Scientist: How does the starting nanobody sit on its target, a TIGR00156 family protein from Pseudomonadota?

The target sequence is MTTRRNFLIMSALAFAASPALAQFTGPSEQGAQSSVQDALDARIGAYMTLEGYITHHLREDYYRFTDGMNEIRVEIPQNVFAGRPIGPNDRVRLRVEVDRGLIGRYLWVEALEIL

The starting design is EVQLVESGGGLVQPGGSLRLSCAASGRSISIVDMAWYRQAPGKGRELVAGIEHNGFLAYADSVKGRFTISRDNAKNTLYLQMNSLRPEDTAVYYCAAFLTPRLLRLLGITGDGDYWGQGTLVTVSS

This is the structural model for those sequences.
Amino acid sequence: MTTRRNFLIMSALAFAASPALAQFTGPSEQGAQSSVQDALDARIGAYMTLEGYITHHLREDYYRFTDGMNEIRVEIPQNVFAGRPIGPNDRVRLRVEVDRGLIGRYLWVEALEIL
Amino acid sequence: EVQLVESGGGLVQPGGSLRLSCAASGRSISIVDMAWYRQAPGKGRELVAGIEHNGFLAYADSVKGRFTISRDNAKNTLYLQMNSLRPEDTAVYYCAAFLTPRLLRLLGITGDGDYWGQGTLVTVSS
């Protein structure tokens, strides 16, 4: 299920672990996983977490990402790669914001974790 | 704020060519998505060709293979090369620039981020 987490506050540097004070031990939407289909259906500006594979470089900072069922283009800024070598066989978890360009929607990647 | 001024329209015979220009000011076109739209008499405005800030292209099926969109970031200018023109290409052609929703938020712009030129007329007739 899509959640309205504020990724602007919880950037890759946010240590997205838990609230810094860690008092709450119950269920967290922070770990919830969405599908690419969920991203295709979501409102512009929605935040979500996806797992899957970055299969192709398209151009500039844009890549193709799949969760095994569907594909979507993603924008991954170089600082999000952080110098890590990532290939099409590496399973990743992406924290993203749904955005839209002229030719269609894409996901802006705020954070990338190799699984 | 982006201001757009089209030029290059005119009267041309079928099979001829024209090159439209769209001079932009206010912001670098390297950060915006841009497109050419056209509106024929009595019809709605339709997308002709587009180029996203990241270089992805789109063309209407009716113009594929005949029209080429391009831009020159140094001149801050968008172009539309129109070849093999047909009478049905007759229309007012508009240049448009669009900010993505994320970019609007990052720049603090509260409008819709859509900017349009005034149009340039292309007439394809014998």
């Amino acid at each position: 299920m899509t959640t309205r987490r504020n990724f602007l506050i919880m950037s890759a540097l946010a240590f997205a672990a838990s609230p810094a004070l860690a008092q709450f031990t119950g269920p967290s939407e922070q770990g919830a996983q969405s599908s690419v289909q969920d991203a295709l259906d979501a409102r512009i500006g929605a935040y979500m977490t996806l797992e899957g594979y970055i299969t192709h470089h398209l151009r500039e900072d844009y890549y193709r990402f799949t969760d095994g069922m569907n594909e979507i283009r993603v924008e991954i800024p170089q600082n999000v790669f952080a110098g890590r070598p990532i290939g099409p066989n590496d399973r990743v978890r992406l924290r993203v914001e749904v955005d839209r360009g002229l030719i269609g929607r894409y996901l802006w990647v705020e954070a990338l974790e190799i699984l | 704020e982006v201001q757009l001024v089209e030029s290059g329209g005119g009267l041309v015979q079928p099979g001829g060519s024209l090159r439209l220009s769209c001079a932009a000011s206010g912001r670098s076109i390297s950060i915006v998505d841009m497109a050419w739209y056209r509106q024929a008499p009595g019809k709605g405005r339709e997308l002709v060709a587009g180029i996203e800030h990241n270089g992805f292209l789109a063309y209407a099926d009716s113009v594929k293979g005949r029209f080429t969109i391009s831009r020159d970031n140094a001149k801050n200018t968008l172009y539309l090369q129109m070849n093999s023109l047909r009478p049905e290409d007759t229309a007012v052609y508009y240049c448009a620039a669009f900010l993505t929703p994320r970019l609007l938020r990052l720049l603090g712009i509260t409008g819709d981020g859509d900017y349009w030129g005034q149009g340039t007329l292309v007439t394809v007739s014998s």

Colleague: The structures and outcomes here all come from a model's predictions, and none from experiment. Numbering is sequential along each chain, with no antibody scheme.

The binder gathers Asp33, Ala35, Glu52 and Phe98 around Leu102 in a target loop. In CDR2, Glu52 also forms a salt bridge with target Arg73, while Asn54 and Phe56 rest against target Tyr62. In CDR3, Arg102 lies against target Trp108, and Arg105 pairs with target Glu97.

Scientist: What does the binder mutation F98R do?

Colleague: It replaces the CDR3 ring touching target Leu102. Computed binding goes up, and this mutant becomes the running best. Arg98 only grazes that leucine, but binder His53, Ala58 and Arg71 gain contacts with target Tyr106, Ile103 and Glu60, respectively. Despite losses elsewhere, the benefit may come from the interface resettling.

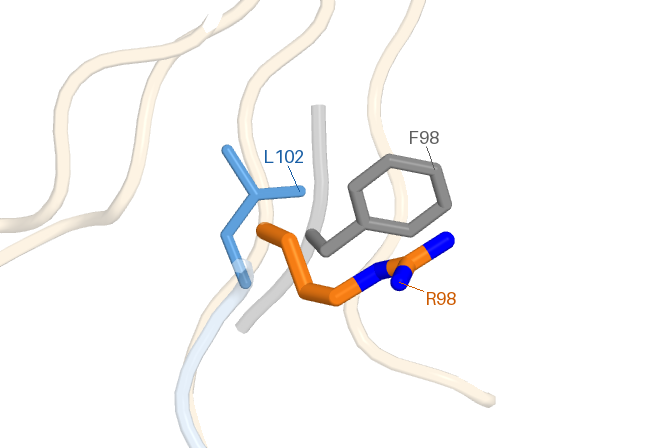
F98R beside target Leu102, with the old side chain gray, the new one orange and the target blue. Here and below, any dashes link polar atoms that lie close in one sampled model; the text goes by what most predictions agree on, which may be fewer bonds.

Scientist: With Arg98 kept, what about R102D?

Colleague: Binder Arg102 lies against target Glu97, Asp99 and Trp108, with a backbone hydrogen bond to Asp99. The mutant comes out far behind in the prediction and has no reliable placement. The two target acids probably repel aspartate.

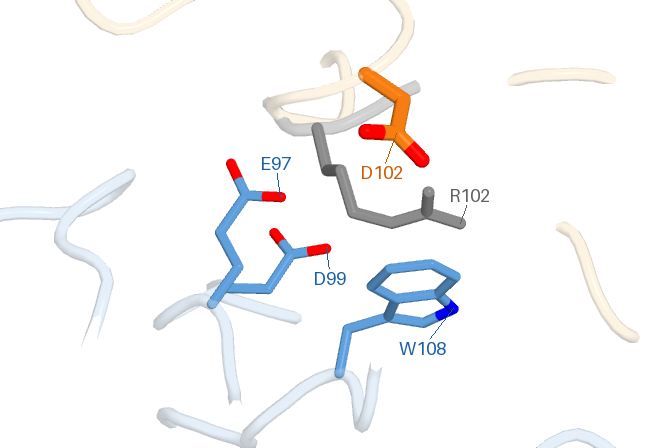
R102D with target Glu97, Asp99 and Trp108.

Scientist: And T100W?

Colleague: Thr100 in CDR3 hydrogen-bonds to target Asp99. The swap is predicted to diminish binding. Tryptophan hardly reaches Asp99, and although binder Arg102 gains salt bridges, binder Asp33 and His53 lose hydrogen bonds. The bulky ring may shift the fit.

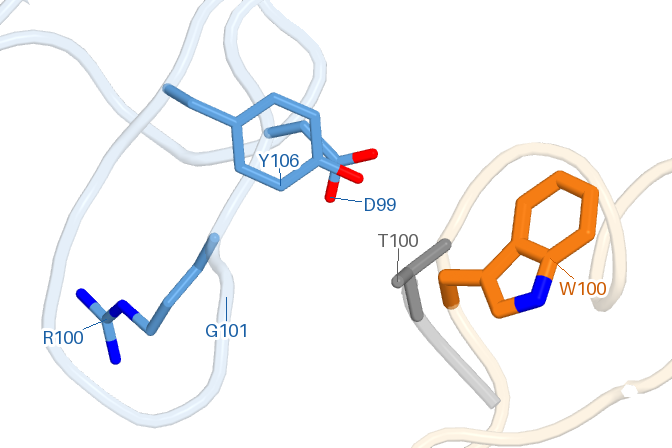
T100W with target Asp99, Arg100, Gly101 and Tyr106.

Scientist: How does R105A fare?

Colleague: Binder Arg105 makes the salt bridge to target Glu97. Computed binding goes down sharply, and the model cannot settle on a complex. This version of the design may depend on that charge pair, or on a larger polar side chain there.

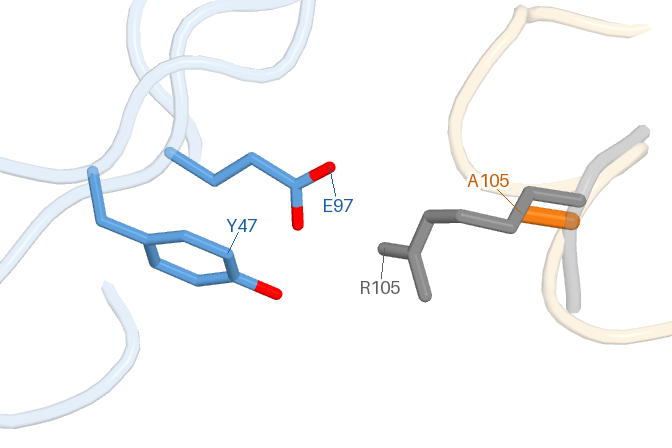
R105A overlaid on the earlier design's pose, near target Tyr47 and Glu97.

Scientist: What about R102K?

Colleague: This keeps the positive charge where arginine meets target Glu97, Asp99 and Trp108. The mutant is much less likely to bind, by the model, and its position is uncertain. Charge alone seems insufficient; arginine's flat guanidinium group may suit the tryptophan better than lysine's amine does.

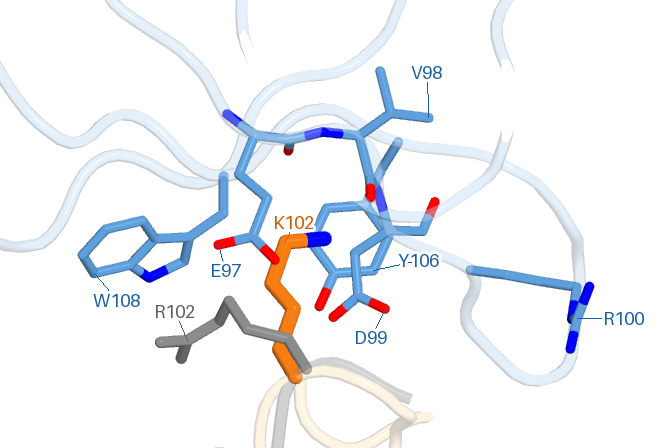
R102K overlaid on the earlier design's pose, near target Glu97, Asp99 and Trp108.

Scientist: What happens with N54I?

Colleague: Asn54 in CDR2 touches target Glu60, Asp61 and Tyr62, hydrogen-bonding to the Asp61 backbone and to target Glu75. Computed binding drops steeply, leaving no dependable pose. Isoleucine's side chain cannot make hydrogen bonds, which probably matters in so acidic a patch.

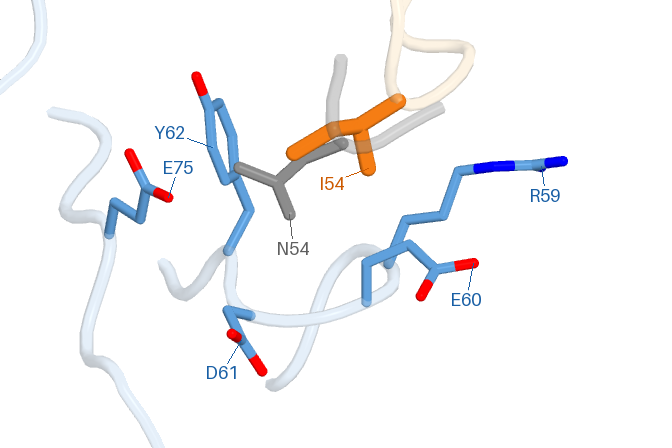
N54I with target Glu60, Asp61, Tyr62 and Glu75.

Scientist: And T100D+R102G?

Colleague: Both original residues hydrogen-bond to target Asp99, and the arginine also touches target Glu97 and Trp108. The pair falls far behind in the prediction, without a trustworthy structure. Added negative charge or a floppier CDR3 could be responsible, but their effects cannot be separated.

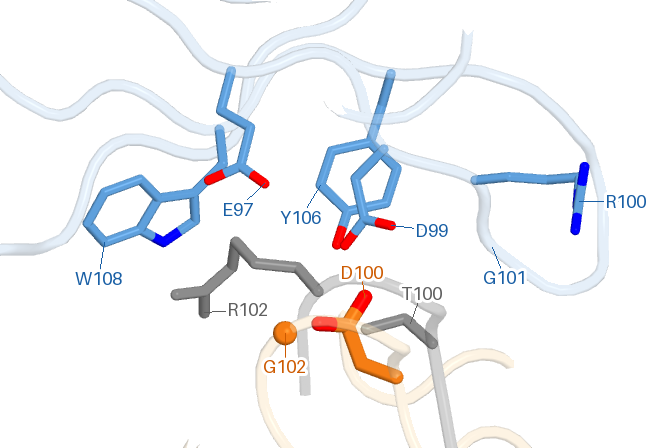
T100D+R102G overlaid on the earlier design's pose, near target Glu97, Asp99 and Trp108.

Scientist: What does R102L give?

Colleague: Leucine replaces the arginine lying against target Trp108, Glu97 and Asp99. It is predicted to diminish binding greatly, and no clear pose emerges. A branched hydrocarbon apparently cannot serve this partly aromatic, partly acidic surface.

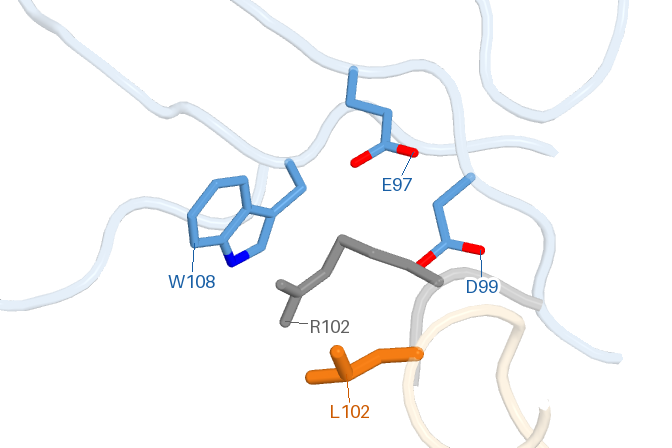
R102L with target Glu97, Asp99 and Trp108.

Scientist: How about E52D+R102Y?

Colleague: Binder Glu52 pairs with target Arg73 and hydrogen-bonds to target Tyr62 and the backbone of Leu102 and Ile103. Binder Arg102 covers the target's Trp108 patch. By the model, this mutant is far less likely to bind, and it cannot be placed reliably. Aspartate may be too short for the glutamate's network, though the tyrosine could also contribute.

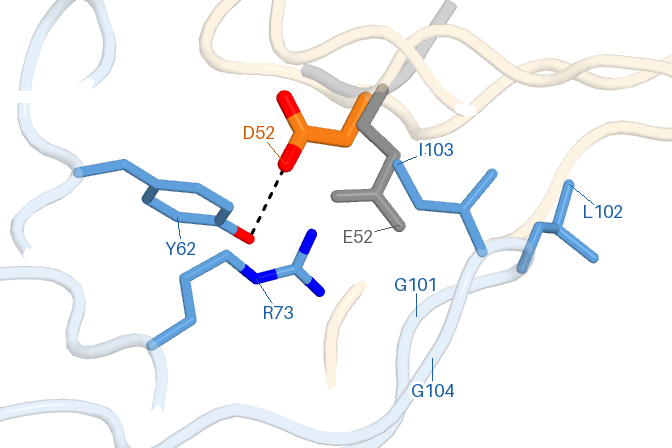
E52D with target Tyr62, Arg73, Leu102 and Ile103.

Scientist: And R105E?

Colleague: This reverses the charge of the residue paired with target Glu97. Computed binding goes far down, with no convincing arrangement of the two chains. Repulsion between the glutamates is a plausible cause.

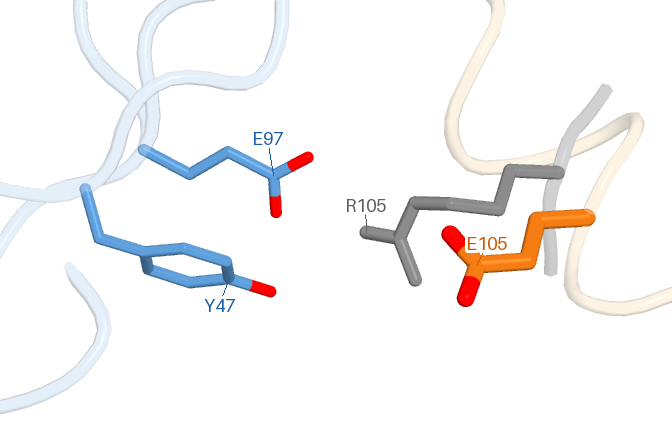
R105E overlaid on the earlier design's pose, near target Tyr47 and Glu97.

Scientist: What about R102E+R105G?

Colleague: Between them, these arginines contact target Glu97, Asp99 and Trp108. The mutant lands far behind in the prediction, its pose unresolved. Removing two positive charges and adding a negative one probably mismatches the acidic strand, though neither mutation is isolated here.

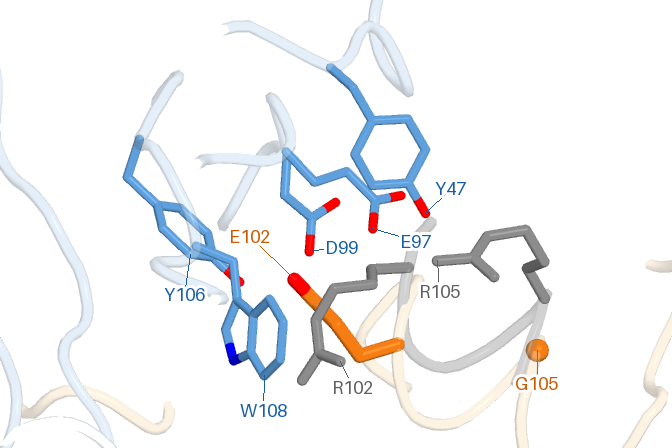
R102E+R105G overlaid on the earlier design's pose, near target Glu97, Asp99 and Trp108.

Scientist: How does D33T+A58V fare?

Colleague: Asp33 in CDR1 touches target Leu102 and hydrogen-bonds to its backbone, while Ala58 in CDR2 touches target Ile103. The pair is predicted to boost binding and joins F98R in the running best.

Thr33 stays against the leucine without the hydrogen bond, and Val58 reaches both target residues. Binder Ala35 and framework Leu47 also close in on the leucine, although binder Glu52 lets go of target Ile103. A more hydrophobic pocket for this loop may explain the gain, but neither mutation can be credited alone.

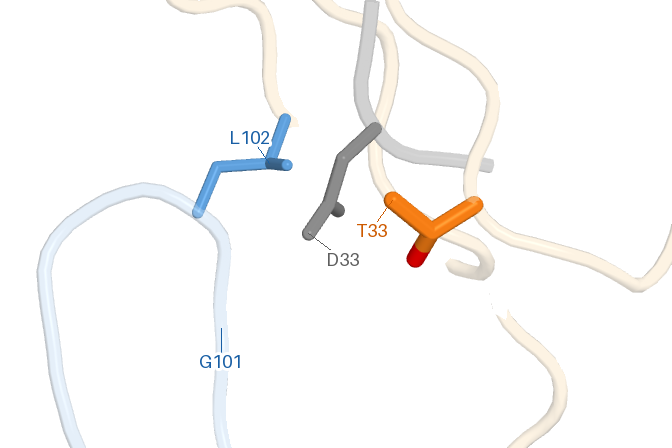
D33T with target Gly101 and Leu102.

Scientist: On that background, what does R102Y do?

Colleague: Binder Arg102 now rests against target Trp108. With tyrosine, computed binding goes down, so arginine stays. The new ring only brushes the tryptophan, suggesting that a flat side chain needs arginine's reach or charge as well.

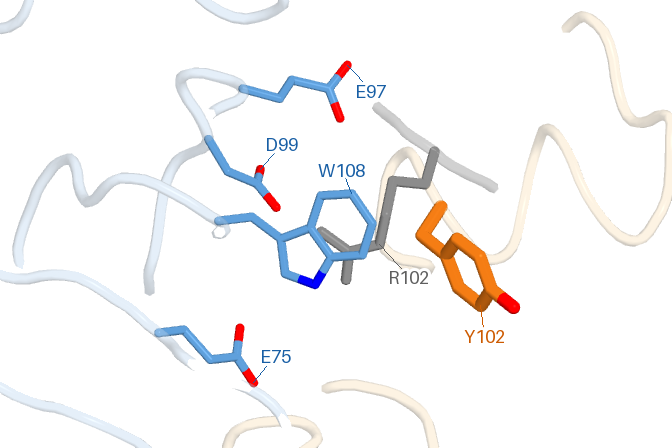
R102Y with target Glu75, Glu97, Asp99 and Trp108.

Scientist: And H53E?

Colleague: His53 in CDR2 lies against target Glu75 and hydrogen-bonds to it. The model makes this mutant much less likely to bind. Glu53 just skims target Tyr106, and binder Asn54 also loses its hydrogen bond to Glu75. Facing one acid with another probably unsettles CDR2.

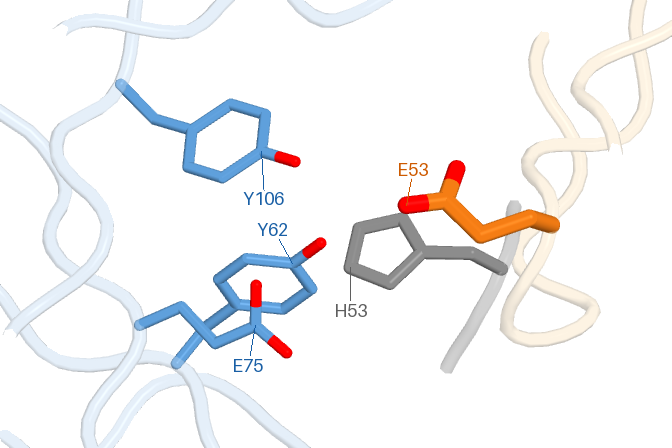
H53E with target Tyr62, Glu75 and Tyr106.

Scientist: What happens with R105H?

Colleague: Here binder Arg105 pairs with target Glu97 and both touches and hydrogen-bonds to target Tyr47. Computed binding is about unchanged, and the running best keeps arginine. His105 makes no consistent target contact, so the salt bridge appears dispensable in this mutant. The contacts do not explain why histidine is tolerated when alanine is not, though the two sit on different backgrounds.

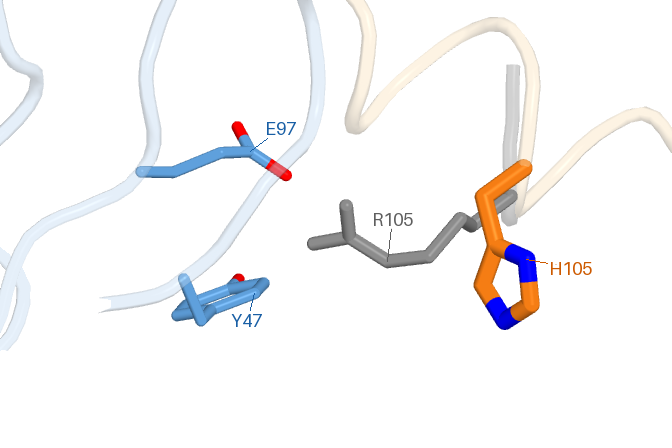
R105H with target Tyr47 and Glu97.

Scientist: And P101R?

Colleague: Pro101 in CDR3 sits against target Gly45, Glu97 and Asp99. The mutant comes out ahead in the prediction and becomes the running best. Arg101 lies along target Ile44 and Asp99, with a backbone hydrogen bond to the latter. Unlike proline, arginine has a backbone NH to donate, and its charge may also suit this acidic area.

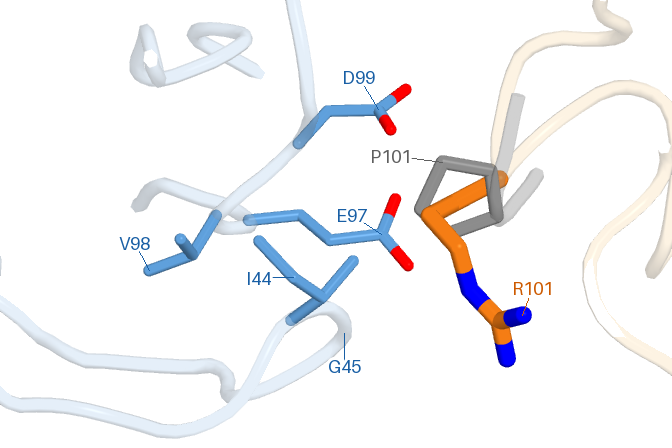
P101R with target Ile44, Gly45, Glu97 and Asp99.

Scientist: Which design is best overall?

Colleague: The one carrying D33T+A58V+F98R+P101R, which comes out far ahead of the start in the prediction and has a confidently modelled interface.

Its sequence is EVQLVESGGGLVQPGGSLRLSCAASGRSISIVTMAWYRQAPGKGRELVAGIEHNGFLVYADSVKGRFTISRDNAKNTLYLQMNSLRPEDTAVYYCAARLTRRLLRLLGITGDGDYWGQGTLVTVSS

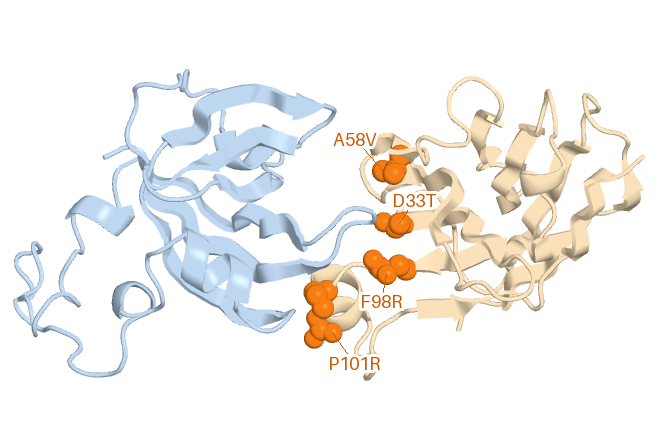
The final complex, with the target pale blue, the binder pale orange and side chains that differ from the start as orange spheres.

Scientist: So what does this target want from a binder?

Colleague: The predictions favor a largely hydrophobic cradle for target Leu102 and Ile103, built from binder Thr33, Ala35, Leu47, Phe56 and Val58. Beside it they favor polar CDR2 residues: Glu52 reaching target Arg73 and the loop backbone, His53 hydrogen-bonding to target Glu75, and Asn54 against target Tyr62.

In CDR3 they favor threonine over tryptophan at 100, and arginine at 98, 101 and 102. Binder Arg98 ends up hydrogen-bonded to the backbone of target Gly101, despite the like charge of nearby target Arg100, which pairs with binder Asp114. Binder Arg101 meets target Asp99, while Arg102 spans target Glu75 and Trp108 and outperforms every replacement tried, even lysine. Binder position 105 accepts arginine or, on the later background, histidine.

They disfavor acids at binder positions 53, 102 and 105, which face the target's own acids, and hydrophobic replacements for the polar residues at 54, 100 and 102.